Student: A binder for the HyaD/HybD family hydrogenase maturation endopeptidase from Campylobacterales faces a site made of strands, a helix and a loop. How can a 64-residue minibinder cover its nonpolar side chains while satisfying the polar groups among them?

The target sequence is MNILILGIGNILFQDEGMGAHFVHYLDEKYEFNSEKNSVSIVDGGTLAQRLIPLIVKFDKLIVVDCIDALNSKPGDVYFFDFDNMPNSIDWQGSAHEVEMLQTLNMIQMNGDLPQTQVLGIIPKRVADDTTFELSEEIINATPTMEHTIINYLKQLNIDVKVINNDITITQIAQVSYKREIKNDPKI

The starting binder is MRYIPVPVNLDGHKLHKIIPLLNDSEDPSELEVDPEELEEFVKKQYPEVYEQYTIEELIKLVKQ

Predicted complex (target, then binder):
Amino acid sequence: MNILILGIGNILFQDEGMGAHFVHYLDEKYEFNSEKNSVSIVDGGTLAQRLIPLIVKFDKLIVVDCIDALNSKPGDVYFFDFDNMPNSIDWQGSAHEVEMLQTLNMIQMNGDLPQTQVLGIIPKRVADDTTFELSEEIINATPTMEHTIINYLKQLNIDVKVINNDITITQIAQVSYKREIKNDPKI
Amino acid sequence: MRYIPVPVNLDGHKLHKIIPLLNDSEDPSELEVDPEELEEFVKKQYPEVYEQYTIEELIKLVKQ
């Protein structure tokens, strides 16, 4: 089973960058190994449609992005099957979130969409100005997002090894714009 | 089919899972829910939800 962890977000606009920051955080902190499975990490930024040829090559997709949900609070974490997405969850807020949802729907209509899990986070701030700074609520949600995806990967028989225990999401957020994902399948 | 967010505790972490309903209804207040069918479905497919919610609590969430 080939698994793709895809981070989506605009790192210039505060909490909207969390999907991108988070996958850089995972790539810095962890090494993933399996005899029968593989894990690839991609920072998709805001260019999800250019990733269609890549996405369709995987057996499972995990999308990390900001979402909105009825009666939610900033920092709330959602983990769900894309096929189960309810009308009460809104994947709208900026052009890149609309583009990601449209991209997944197009792949699904063509019959090529892998089984897709969504790791969603409710943002507090959508930028009035450009900054890499994350809200306190998003920073405090990072352990929940991390535990959720690591637990999921372990259930898929992926060996998870901590290779850097000194990194924080706040530190990664300052460098994500220039950080390269190890063994990036886009290249 | 109708889907609801259900908050769960996973090893001290609060997150939301999405439970698909077995029955379709346009009005949540009119949703027909067989408690035994719902319990069996949740026990098999969403054991972490089954461990944390009584069937009465789940019915209340479904009917909101």

Tutor: All structures and outcomes here are computed predictions, with no binding measurements behind them. At the start, the binder's second strand pairs with a target strand through backbone hydrogen bonds from binder H16 to target V77 and F79. On one side, binder L10, D11 and H13 meet the target helix around H147. On the other, binder Y3 and I18 meet the target loop around P86. Each round is compared with the incumbent, the best design so far.

Student: What does L10→F/H16→S/I18→Q do to the binder?

Tutor: It is expected to reduce affinity greatly. Originally, binder L10 lies against target H147 and N151, binder H16 against target D76 and Y78, and binder I18 against target F80, N84 and P86. The variant cannot be placed reliably, and no single substitution can be blamed.

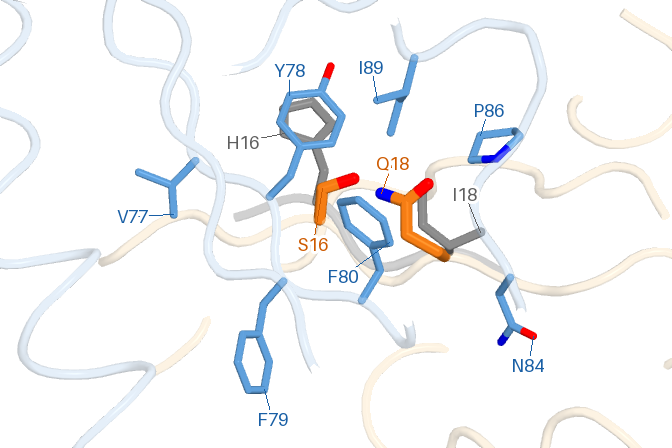
Binder I18→Q and H16→S are overlaid on the incumbent's pose, with old side chains gray, new ones orange, and target residues, including Y78, F80 and P86, blue. These views use one predicted model apiece and draw its polar contacts as dashes; the discussion ignores those that don't recur across predictions.

Student: And K14→R/K17→H/I18→K, all on the second strand?

Tutor: The predicted effect is strongly negative. Binder K14 only grazes target V77 and T144, as binder K17 does target F79. Putting a charge where binder I18 meets target F80 and P86 may be costly, but the substitutions come together and the new contacts are uncertain.

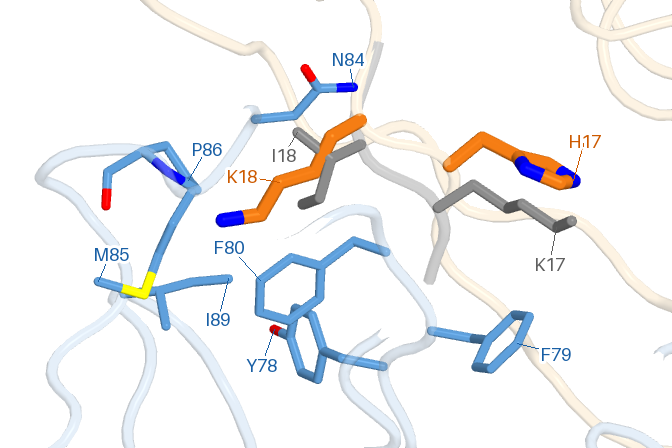
Binder I18→K and K17→H are overlaid on the incumbent's pose near target F79, F80 and P86.

Student: How about L10→G/H13→N/I18→R?

Tutor: This is predicted to destabilize the complex severely, leaving no dependable binding arrangement. It removes the leucine beside target H147 and N151, replaces the histidine that hydrogen-bonds to target T144, and brings a charge toward target F80. Any of these could contribute.

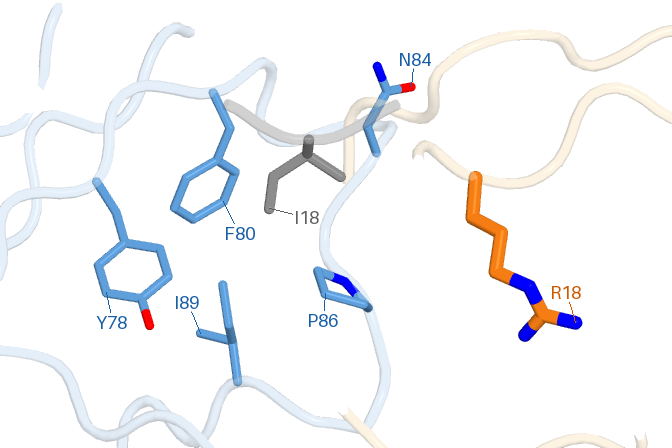
Binder I18→R is overlaid on the incumbent's pose near target Y78, F80 and P86.

Student: What about H13→E alone?

Tutor: It is expected to hurt. Binder H13, on the second strand, rests against target P143, T144 and H147 and hydrogen-bonds to T144. The variant's placement is uncertain, but a flexible, charged glutamate is probably a poor replacement for a flat ring on this helix.

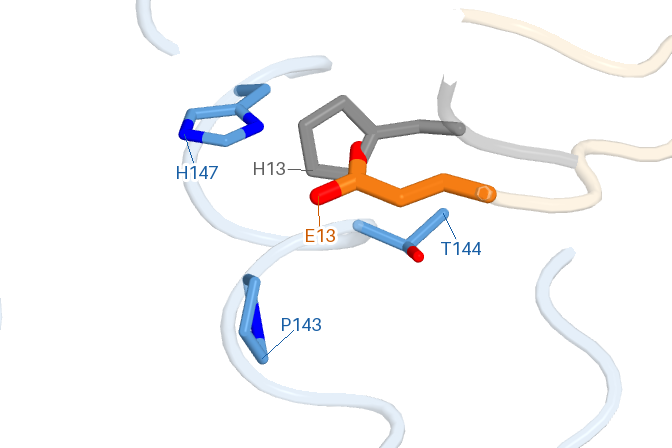
Binder H13→E is shown with target P143, T144 and H147.

Student: Further along that strand, what does L15→N do?

Tutor: It is expected to reduce affinity sharply. Binder L15 makes a nonpolar contact with target V77, whereas the asparagine variant has no trustworthy fit. An amide here would plausibly give up water without finding partners in return.

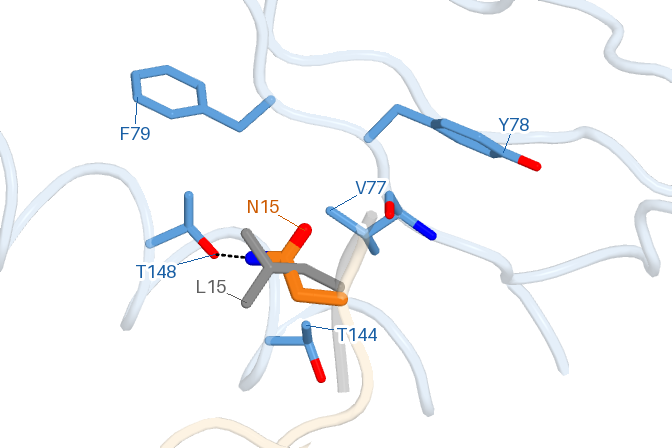
Binder L15→N is shown with target V77, F79 and T148.

Student: And H13→N by itself?

Tutor: The predicted effect is negative, though less so than in the earlier triple substitution. Its new contacts are unresolved. Asparagine can form hydrogen bonds, so that ability alone seems insufficient to replace the ring against target P143, T144 and H147.

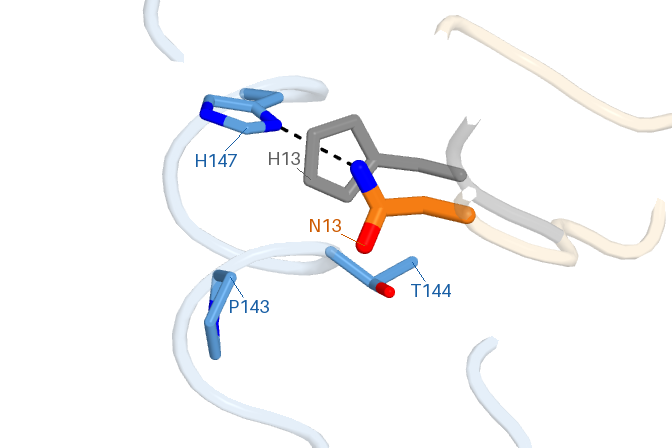
Binder H13→N appears beside target P143, T144 and H147.

Student: How does H13→T fare?

Tutor: It is expected to hurt badly, again without a reliable placement. Short, branched threonine presumably cannot cover the stretch of target helix that histidine reaches.

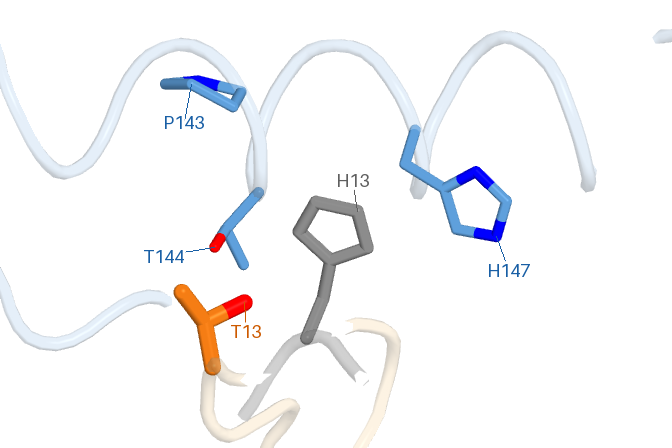
Binder H13→T is overlaid on the incumbent's pose beside target P143, T144 and H147.

Student: What happens with I18→F?

Tutor: Predicted affinity is about unchanged, so the start remains the incumbent. Phenylalanine keeps the contacts with target F80 and P86 and trades target N84 for Y78. A larger nonpolar group apparently fits without adding much.

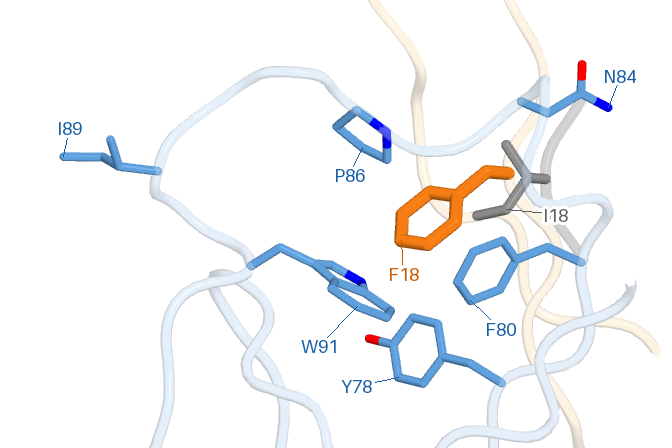
Binder I18→F is shown among target Y78, F80, N84 and P86.

Student: And Y3→I, on the first strand?

Tutor: The predicted effect is neutral, and it is not kept. Binder Y3 hydrogen-bonds to the backbone of target D83 and leans on N84 and P86, while isoleucine retains only P86. Elsewhere, binder L10 loses target N151, but binder L15 gains target F79 and binder I18 gains target Y78 and I89, which may offset the losses.

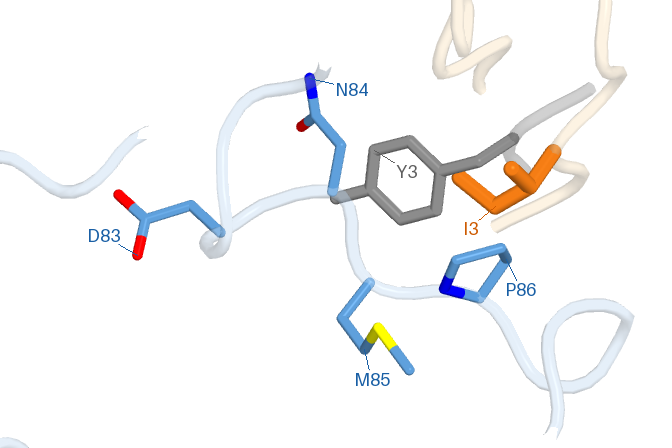
Binder Y3→I is shown with target D83, N84 and P86.

Student: What does L15→Q give?

Tutor: It is predicted to destabilize the complex. Leucine's contact with target V77 gives way to an uncertain arrangement. Together with the asparagine result, this suggests that a polar amide suits the spot poorly.

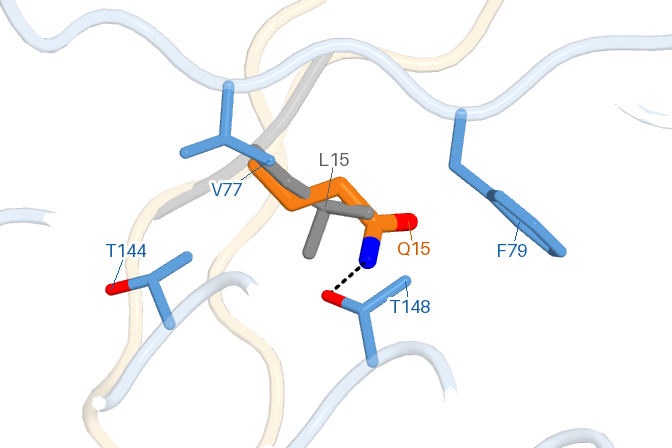
Binder L15→Q appears near target V77, F79 and T148.

Student: What about D11→H, in the loop between the strands?

Tutor: The predicted effect is strongly negative. Binder D11 touches and hydrogen-bonds to target H147, and the variant cannot be positioned with confidence. A compact carboxylate is probably a better partner for that histidine than another imidazole ring.

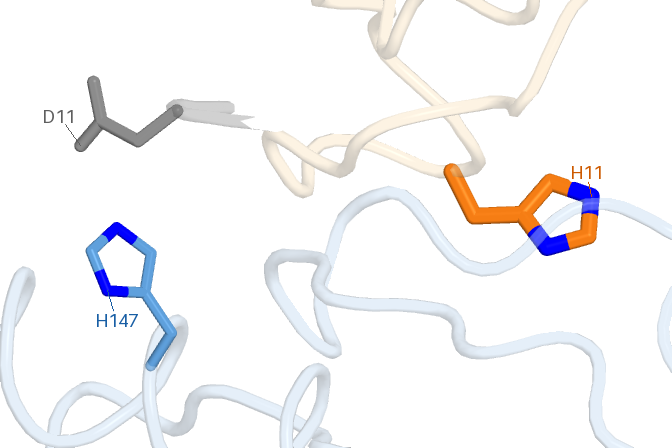
Binder D11→H is overlaid on the incumbent's pose beside target H147.

Student: And I18→A?

Tutor: It is expected to enhance affinity, and this variant becomes the incumbent. Alanine keeps target N84 and P86 but loses F80. Binder Y3 gains a hydrogen bond to target N84 as binder Y46 loses its own, and binder P5 now meets target Y78 and P86. The smaller side chain may let the first strand settle closer, although phenylalanine shows that bulk is tolerated.

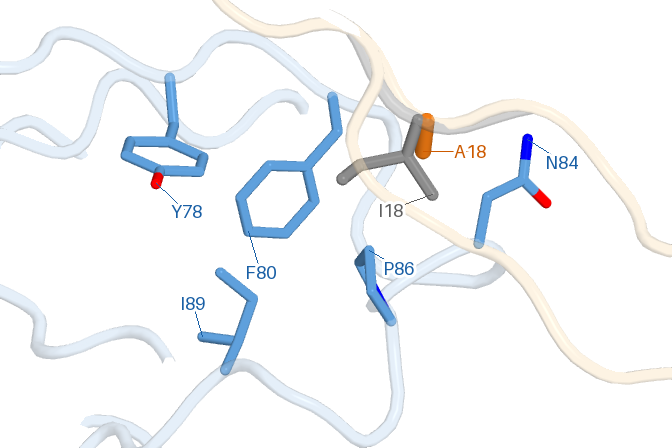
Binder I18→A is shown among target Y78, F80, N84 and P86.

Student: With A18 in place, what does I4→F/P5→M/H16→Y do?

Tutor: It is expected to reduce affinity. Binder position 4 loses its faint contact with target P86, while M5 meets target Y78 and P86 as proline does. Binder Y16 preserves the strand pairing and packing but lacks histidine's additional hydrogen bond to the backbone of target V77. That loss may matter, though this round does not isolate it.

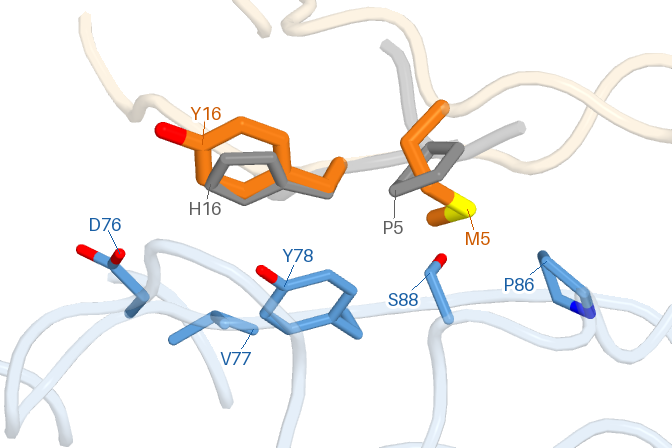
Binder H16→Y and P5→M are shown with target D76, V77, Y78 and P86.

Student: How about I4→V?

Tutor: That is expected to hurt. Both side chains merely brush target P86 from the first strand, so the contacts do not explain the difference.

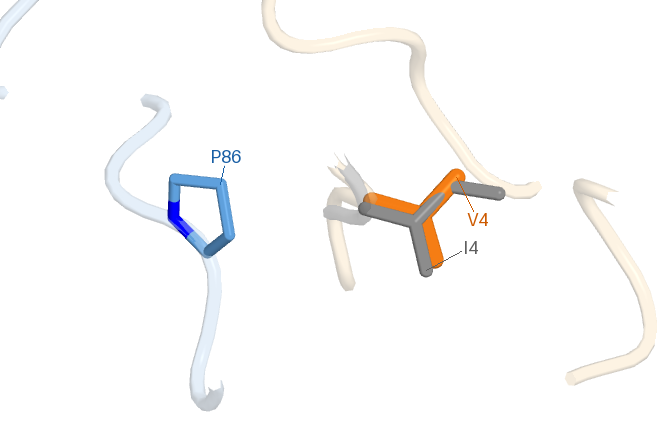
Binder I4→V is shown near target P86.

Student: And I4→L/L10→I/L21→V?

Tutor: This is predicted to stabilize the complex greatly, and all three substitutions join A18 in the incumbent. Binder position 4 still skims target P86, position 10 eases away from target H147, and position 21 has no consistent target contact before or after. The contacts offer no explanation, and the credit belongs to the set.

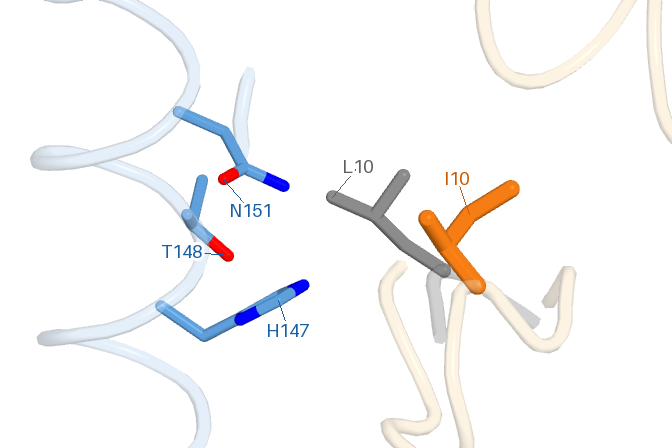
Binder L10→I is shown with target H147, T148 and N151.

Student: What does K17→I do on that background?

Tutor: It is expected to help greatly and is carried forward. Either residue only grazes target F79. However, binder Y46 now lies against F79 and hydrogen-bonds to its backbone, and binder P47 meets target Q155. The benefit may be indirect, with isoleucine steadying the second strand or making room for the loop carrying Y46.

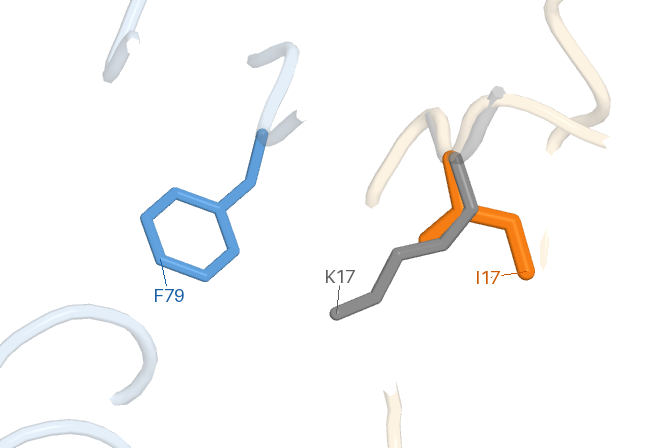
Binder K17→I is shown beside target F79.

Student: And R2→H/H13→F/E48→A?

Tutor: The predicted effect is about neutral, so the incumbent stays. Binder position 2 remains at the fringe of target N87, and position 48, on the second helix, loses its hydrogen bond to target Q155. Binder F13 covers target P143, T144 and H147 without histidine's hydrogen bond. This hints that the ring matters most there, though the other substitutions could mask a cost.

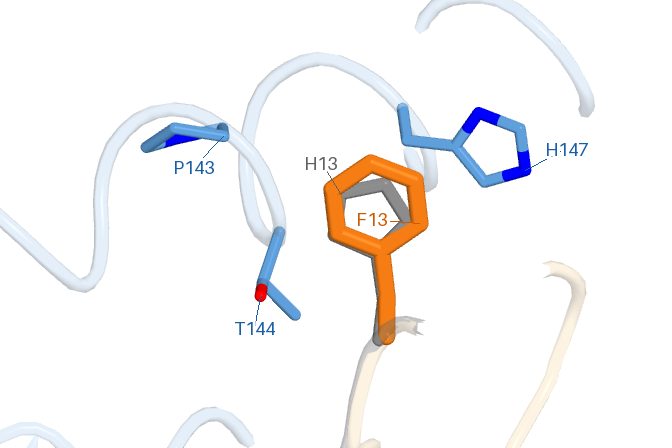
Binder H13→F is shown with target P143, T144 and H147.

Student: Which design comes out best overall?

Tutor: The one carrying I4→L/L10→I/K17→I/I18→A/L21→V, which has a confidently predicted interface and is expected to bind far better than the start.

Its sequence is MRYLPVPVNIDGHKLHIAIPVLNDSEDPSELEVDPEELEEFVKKQYPEVYEQYTIEELIKLVKQ

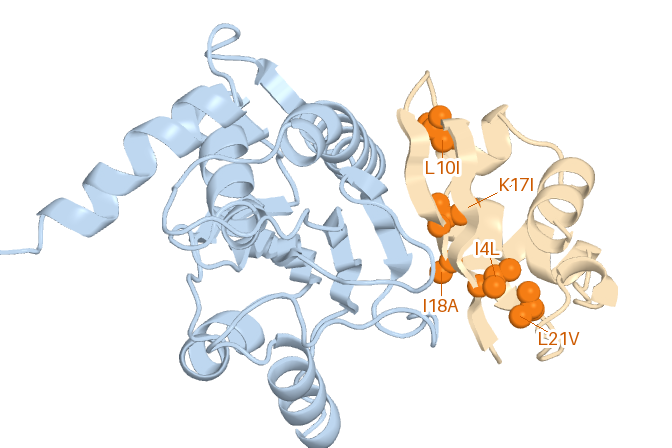
The whole final complex is shown with the target pale blue, the binder pale orange, and side chains that differ from the start as orange spheres.

Student: So what does this target want from a binder?

Tutor: The predictions favor a strand paired with target V77 and F79 through binder H16, next to a nonpolar L15 against target V77, F79 and T148. At the target helix, they favor an aspartate at binder position 11 for target H147 and a ring at position 13. At the target loop, they favor a small A18, with binder Y3 and P5 also covering target P86 and binder F41 against target N84.

They also favor isoleucine over lysine at binder position 17, and L4, I10 and V21 as a set, despite little direct contact. Binder Y46 on target F79, and binder P47 and E48 on target Q155, complete the interface. The predictions argue against amides at binder position 15, histidine at 11, valine at 4, and glutamate, asparagine or threonine at 13. Long polar or charged side chains at 18 also look unfavorable, though they appear only alongside other substitutions.